# Fitting a nanobody to a helix of Rubrerythrin-2

The starting design is a nanobody (VHH) modelled against a helical stretch of Rubrerythrin-2, which it meets with its CDR loops and part of its framework.

Target sequence: MVVKREMTKKFLSEAYAGESQAHMRYMIFAEVAEKEGFPNIAKLFRAIAFAELVHARNHLKALGGVKDTVENLQVAIDGETFEVEEMYPAYKAVAELQGENEAVRSTTYALEAEKIHAELYRKAKELAKEKKDIEIKKVYICPVCGYTAVDEAPEKCPVCGVPKEKFVVFE

Starting nanobody: QLQLVESGGGLVQAGGSMRLSCAASGSLIDDPSGWHRQAPGKQRELVAAILKKVTFYDDSVKGRFTISRDNTKNTVYLQMNSLKVEDTAVYYCARITYERGLEIYWGQGTQVTVSS

Predicted structure:
């Protein structure tokens, strides 16, 4: 049963966003703690990041934002398409006008990855409408820029240039 | 060569309004455009930008300034309302092109002076 009252929708949406950011932040902090020789603090960050995911999941469900796979794929397509066509081009242009090179790089990396994500989700949605799963053996993710390749990866990331050996593989 | 020509600056009393124009020579349609300003002794700072239908504003001008474009005239405007003395600056229009890599073109600037 989804929430109906507008004030509750508003603050629950804000809570969902905050929990989502905390989850991402703690995963990143765990990487730093691991590198600095604090493996138990890293473990704590990762465990609590999972708790934040649980909170975000509960909020999203109460908001009615978790549906079947076909509907969820449409939400993903809409989000990635907005990011590709409107959000990141605009953010990148402002960063360029302001001479903020790190922001230009960061938004360029995201923009290039989102183009690929949008196309993959569209393919997956068409198959899911027919009750068929998409046929994928491996997904390669560049750990520097998020470049995404399915089944085979290029020798170097075409966006940021890191060698294929650095890619994270999902199988 | 893309040339940008600002117009519309001058002297205005606080609380008044003024519209700046930035006409471009040559062909250019949906390239990102911005207005920067530079007060004496300060860095040049972006105050407004537009890309297609998306606009951005510095907090100090939000609600008072509006950036817009007329593609048929190759012109970008800055409507400035409720002007304050601190808005006094040289205003520069800027435009990004990507045809030969990233290039930023600047106008020569137009003075806006807000008197109390």
């Amino acid at each position: 049963m989804v929430v109906k009252r507008e004030m509750t929708k508003k603050f629950l949406s804000e809570a969902y966003a905050g929990e989502s950011q905390a989850h991402m932040r703690y995963m990143i902090f765990a990487e730093v703690a691991e590198k600095e020789g604090f493996p138990n603090i890293a473990k704590l960050f990762r465990a609590i990041a999972f708790a934040e995911l649980v909170h975000a999941r509960n909020h999203l469900k109460a908001l009615g934002g978790v549906k079947d796979t076909v509907e969820n794929l449409q939400v993903a397509i809409d989000g990635e398409t907005f990011e590709v066509e409107e959000m990141y081009p605009a953010y990148k242009a402002v960063a360029e006008l302001q001479g903020e090179n790190e922001a230009v790089r960061s938004t360029t990396y995201a923009l290039e990855a989102e183009k690929i994500h949008a196309e993959l989700y569209r393919k997956a949605k068409e198959l899911a409408k027919e009750k068929k799963d998409i046929e994928i053996k491996k997904v390669y993710i560049c750990p520097v820029c998020g470049y995404t390749a399915v089944d085979e990866a290029p020798e170097k990331c075409p966006v940021c240039g890191v060698p294929k050996e650095k890619f994270v593989v999902f199988e | 060569q893309l040339q940008l020509v600002e117009s519309g600056g001058g002297l205005v009393q606080a609380g008044g309004s003024m519209r700046l124009s930035c006409a471009a020579s040559g062909s250019l349609i949906d390239d990102p455009s911005g207005w920067h300003r530079q007060a004496p002794g300060k860095q040049r700072e972006l105050v407004a930008a537009i890309l297609k239908k998306v606009t951005f504003y510095d907090d100090s001008v939000k609600g008072r300034f509006t950036i817009s474009r007329d593609n048929t005239k190759n012109t970008v405007y800055l409507q400035m309302n409720s002007l304050k003395v601190e808005d006094t600056a040289v205003y520069y229009c800027a435009r990004i092109t990507y045809e030969r890599g990233l290039e930023i073109y600047w106008g020569q600037g137009t003075q806006v002076t807000v008197s109390s």

Numbering runs sequentially along each chain and follows no antibody convention. All structures and binding effects described here are computed predictions, not experimental results.

The binder's CDR2 covers one end of the site, with Leu51, Val54 and Phe56 gathered around target Ala90. Pro32 of CDR1 rests on target Ala93. Farther along, Ile96, Tyr98 and Leu102 of CDR3 meet target Glu96, while framework residues His36 and Leu46 lie against target Leu97. Each trial modifies the best design so far and is compared with it.

## CDR3 beside target Glu96

Trial 1 makes the substitution I96H in CDR3, where the binder's isoleucine lies against target Ala93, Glu96 and Leu97. The variant is predicted to bind far worse and cannot be placed reliably on the target. A flat, polar imidazole is probably a poor replacement for a branched hydrocarbon beside alanine and leucine.

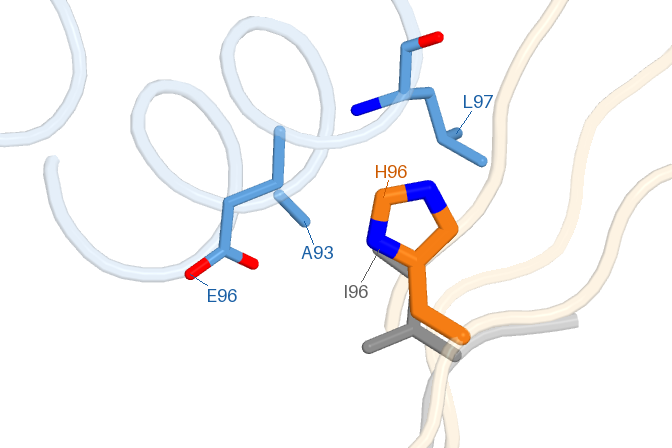
The I96H site, with the old side chain in gray, the new one in orange, and target Ala93, Glu96 and Leu97 in blue. Dashes in these pictures mark polar contacts in a single prediction; the discussion ignores those that don't recur across predictions.

Trial 2, Y98N, replaces a CDR3 tyrosine that both leans on target Glu96 and hydrogen-bonds to it. Predicted affinity falls steeply, and no dependable binding geometry emerges. Asparagine can donate a hydrogen bond too, but it may be too short to reach, and it lacks the ring's broad surface.

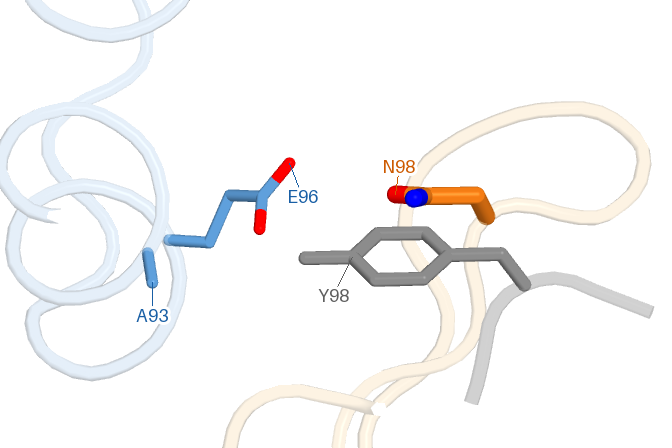
Y98N beside target Ala93 and Glu96.

In trial 3, I96K puts lysine in place of the binder isoleucine that touches target Ala93, Glu96 and Leu97. The calculation strongly disfavors it and leaves the new contacts uncertain. Although lysine could in principle pair with the glutamate, the cost of burying a charge against a largely nonpolar patch plausibly dominates.

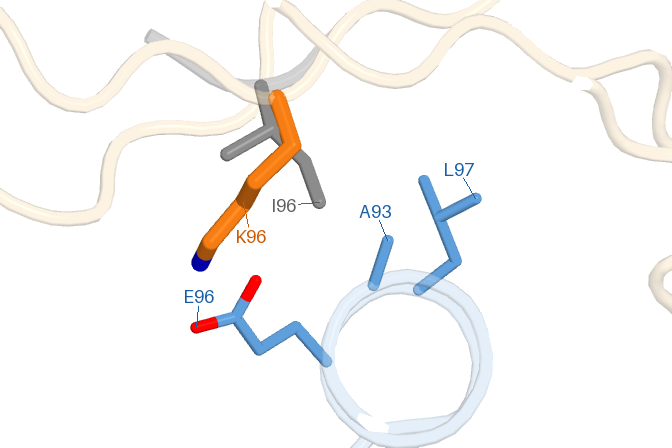
I96K with target Ala93, Glu96 and Leu97.

## CDR2 and CDR3 along the helix

Trial 4 introduces A49Y in CDR2, where the binder's alanine only grazes target Val94 and Leu97. This variant scores far below the starting design. Its position on the target is unresolved, but crowding is a reasonable explanation: a light contact need not mean there is room for an aromatic ring.

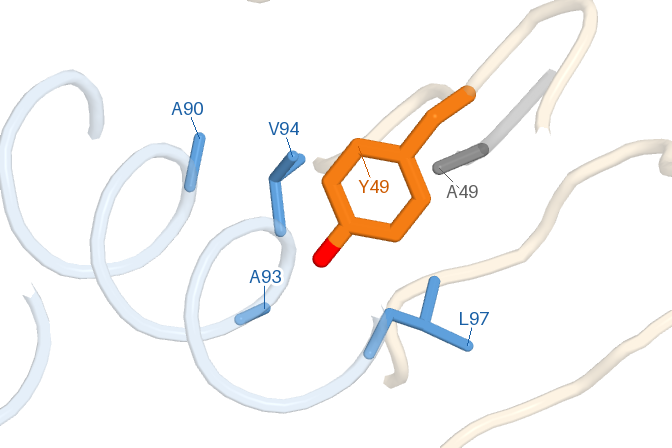
A49Y near target Ala90, Ala93, Val94 and Leu97.

Binder Leu51, also in CDR2, sits against target Pro89 and Ala90, and trial 5 tests L51N. The design is predicted to bind more weakly, with no trustworthy placement. Asparagine is close to leucine in shape, so the likely problem is polarity, since proline and alanine side chains offer its amide no hydrogen-bonding partner.

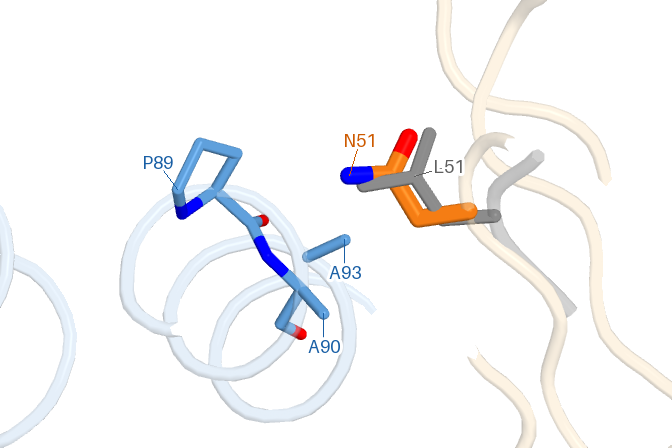
L51N facing target Pro89, Ala90 and Ala93.

Trial 6, L102K, exchanges a CDR3 leucine resting on target Glu96 for lysine. Predicted affinity is essentially unchanged, and leucine stays. The lysine lies against the same glutamate with no salt bridge evident, which suggests that its hydrocarbon stem simply does the leucine's job.

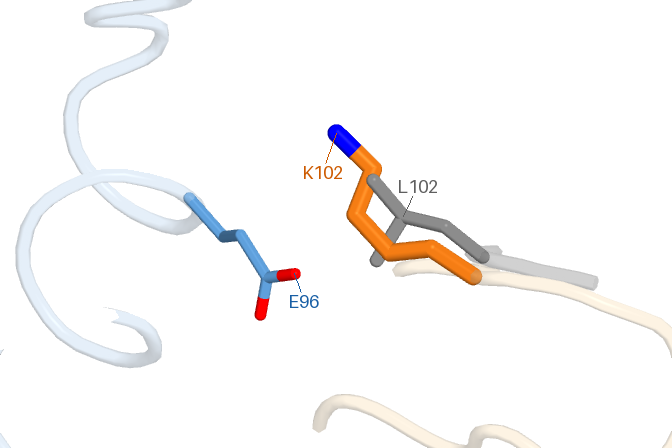
L102K next to target Glu96.

With Y98H, trial 7 puts a different ring in place of the binder tyrosine hydrogen-bonded to target Glu96. The variant scores below the starting design, and its contacts cannot be assigned with confidence. The loss is milder than with asparagine, perhaps because histidine preserves some aromatic surface while lacking tyrosine's reach.

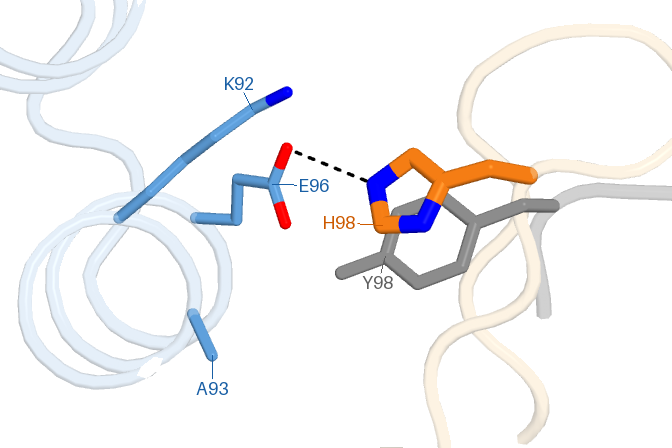
Y98H with target Lys92, Ala93 and Glu96.

Trial 8 tests A49I at the CDR2 alanine that lightly brushes target Val94 and Leu97. Predicted binding is much weaker, and the model finds no convincing arrangement. Isoleucine matches these nonpolar neighbours chemically, so its result, taken with tyrosine's, points to a limit on size.

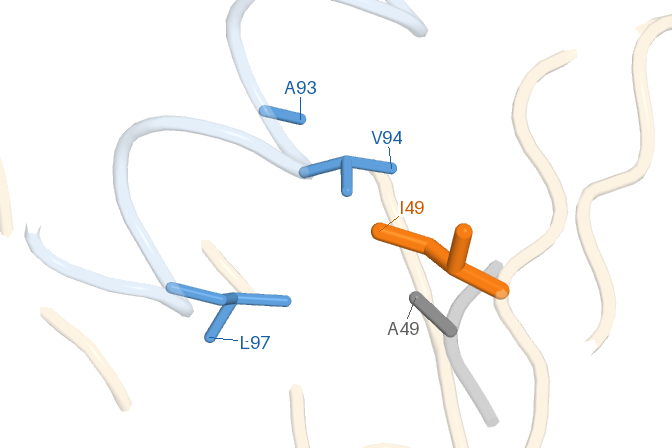
A49I near target Ala93, Val94 and Leu97.

## CDR1 and CDR3 around target Ala93, Glu96 and Leu97

Trial 9, P32M, replaces the CDR1 proline seated on target Ala93. The substitution is heavily disfavored by the calculation, which yields no reliable complex. Proline is compact and restricts the backbone, so a long, flexible methionine may loosen the loop, crowd the helix, or both.

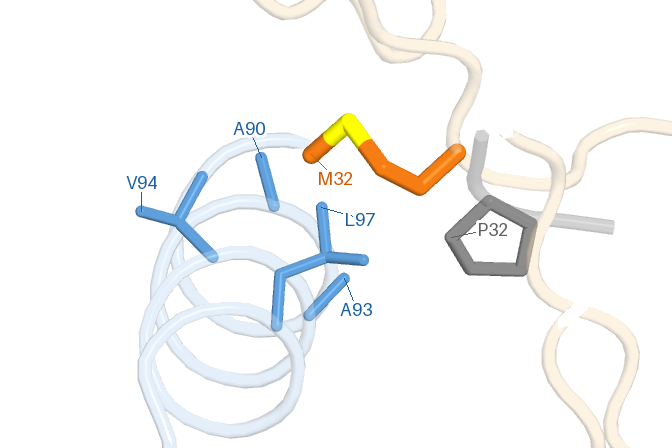
P32M with target Ala90, Ala93, Val94 and Leu97.

Binder Ile104 in CDR3 makes only glancing contact with target Glu96, and trial 10 introduces I104N. Predicted affinity drops sharply, leaving the binding geometry uncertain. So slight a contact does not explain the loss; the isoleucine may instead help support CDR3 through nonpolar packing.

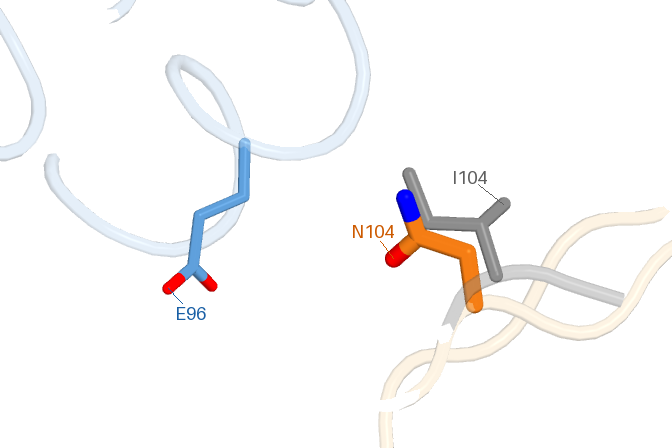
I104N beside target Glu96.

In trial 11, G34T adds a side chain to a CDR1 glycine just within reach of target Leu97. The variant is predicted to bind far more weakly and has no well-defined placement. Threonine may take up space that the target's leucine needs, or strain a backbone conformation suited to glycine.

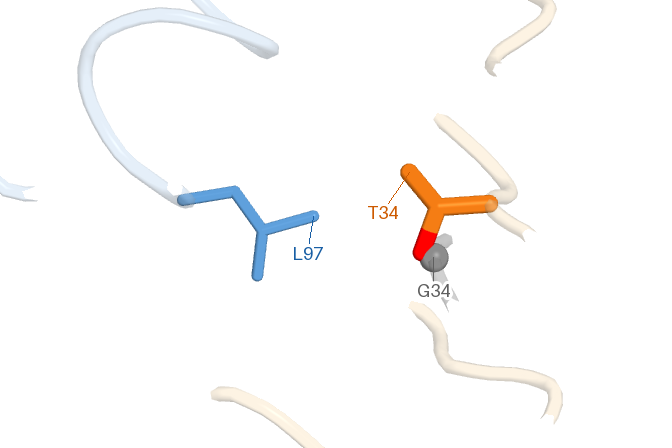
G34T near target Leu97.

Trial 12, Y98M, substitutes methionine for the binder tyrosine whose contact with target Glu96 includes a hydrogen bond. It scores far below the starting design, and the new contacts remain in doubt. Methionine offers neither a ring nor a side-chain donor. Together with asparagine and histidine, it suggests that this position depends on tyrosine's combination of aromatic surface, length and hydroxyl group.

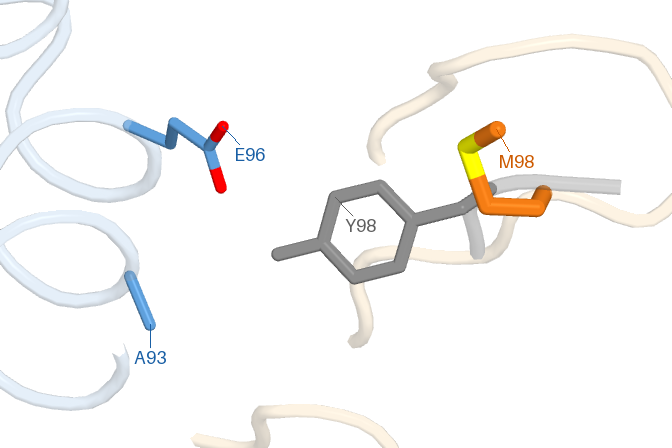
The Y98M variant laid onto the earlier design's pose, with target Ala93 and Glu96.

## CDR2 and CDR1 across the helical face

Trial 13 makes the substitution L51V, shortening the CDR2 leucine that contacts target Pro89 and Ala90. The variant is predicted to bind more tightly and becomes the best design so far. Binder Val51 keeps the contact with target Ala90 and meets Ala93 in place of Pro89. Given the result with asparagine, a likely reading is that the position needs a nonpolar group and that a compact one seats better against the alanines. L51V is carried forward.

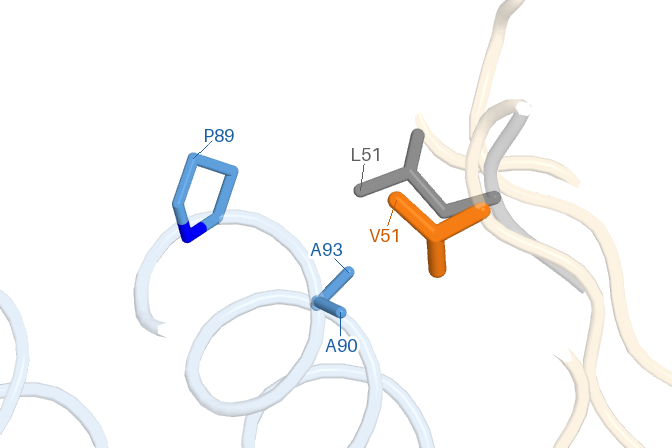
L51V facing target Pro89, Ala90 and Ala93.

Trial 14 adds S33D in CDR1, where the binder's serine has only marginal contact with target Leu97. The calculation favors neither version appreciably, so serine is retained. Aspartate touches the leucine just as lightly, and its charge is probably tolerated because it can remain in water.

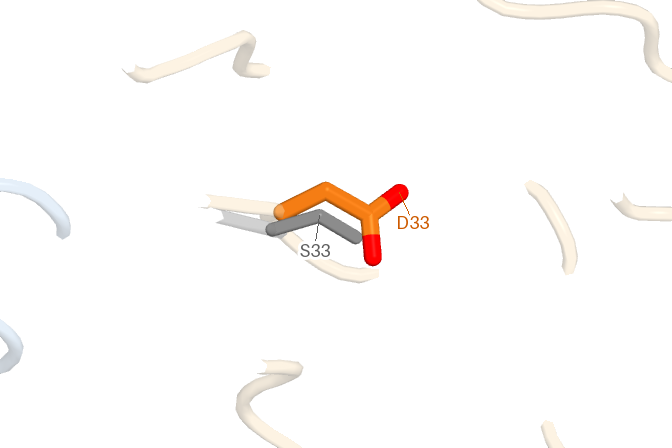
The S33D site, with no target residue close enough to be drawn.

In the design carrying Val51, binder Val54 of CDR2 only skims target Glu86 and Ala90. Trial 15 tests V54M there. Predicted affinity rises, and the variant with both substitutions is now the best design so far. The methionine settles against target Ala90, presumably because its longer, flexible side chain spans a gap that valine leaves open.

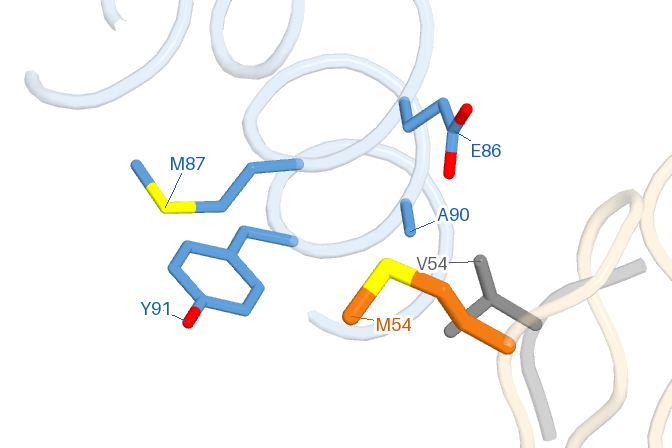
V54M with target Glu86, Met87, Ala90 and Tyr91.

## The target's flanking glutamates

Trial 16, K52N, changes a CDR2 lysine that, in the best design so far, hydrogen-bonds to the backbone of target Glu85. The variant scores about level with that design, and lysine stays. Asparagine loses the bond and scarcely reaches the glutamate. The bond therefore seems to contribute little, as is common where water can replace a partner.

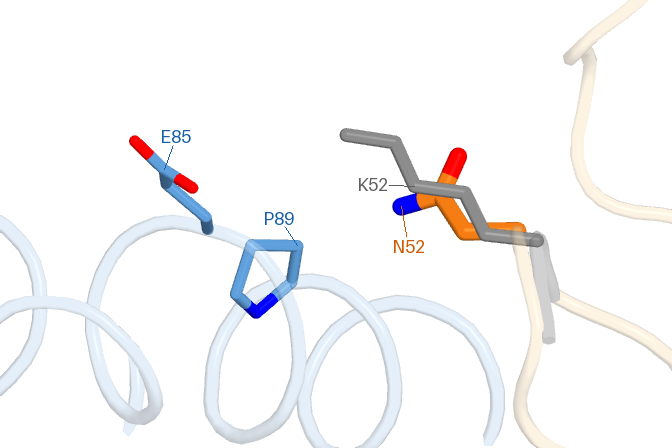
K52N near target Glu85 and Pro89.

Trial 17 applies L102K to the design carrying Val51 and Met54, in which binder Leu102 still rests on target Glu96. Predicted binding is about the same, and the substitution is not kept. Lysine again takes over the leucine's contact, suggesting that an opposite charge brings no net benefit at this spot.

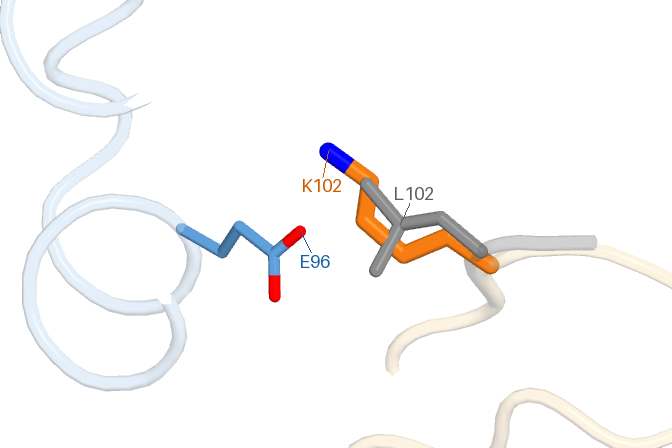
L102K alongside target Glu96.

## The interface as a whole

The best design overall carries L51V+V54M and is predicted to bind far better than the starting design, although its modelled interface is only moderately certain.

Final nanobody: QLQLVESGGGLVQAGGSMRLSCAASGSLIDDPSGWHRQAPGKQRELVAAIVKKMTFYDDSVKGRFTISRDNTKNTVYLQMNSLKVEDTAVYYCARITYERGLEIYWGQGTQVTVSS

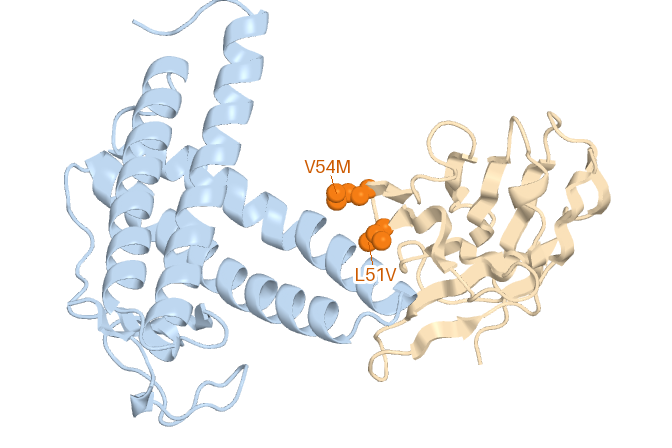
The whole final complex, with the target in pale blue, the binder in pale orange, and side chains that differ from the start as orange spheres.

The predictions favor a close, nonpolar fit along the helical face formed by target Ala90, Ala93, Val94 and Leu97. In the binder's CDR2, this means compact Val51 against the target's alanines and longer Met54 reaching target Ala90. Binder Pro32 on target Ala93, and binder Ile96 on target Ala93 and Leu97, continue that surface. Binder Ile104, which lies against target Leu97 in the final model, is also best kept nonpolar. The polar contact most worth preserving appears to be the hydrogen bond from binder Tyr98 to target Glu96.

Binder Phe56 covers target Ala90, Tyr91 and Val94, binder His36 hydrogen-bonds to the backbone of target Leu97, and binder Leu46 touches target Leu97 and Gln98. No trial varies these positions, so their preferences remain untested.

The calculations disfavor added bulk at binder Ala49 and Gly34, polar or charged replacements for Ile96, asparagine at positions 51 and 104, and every tested replacement of Pro32 or Tyr98. Binder positions 33, 52 and 102 accept the changes in charge tried there without predicted gain. What the predictions reward is matching the length of each nonpolar side chain to its distance from the helix, while leaving the binder's Ala49 and Gly34 small.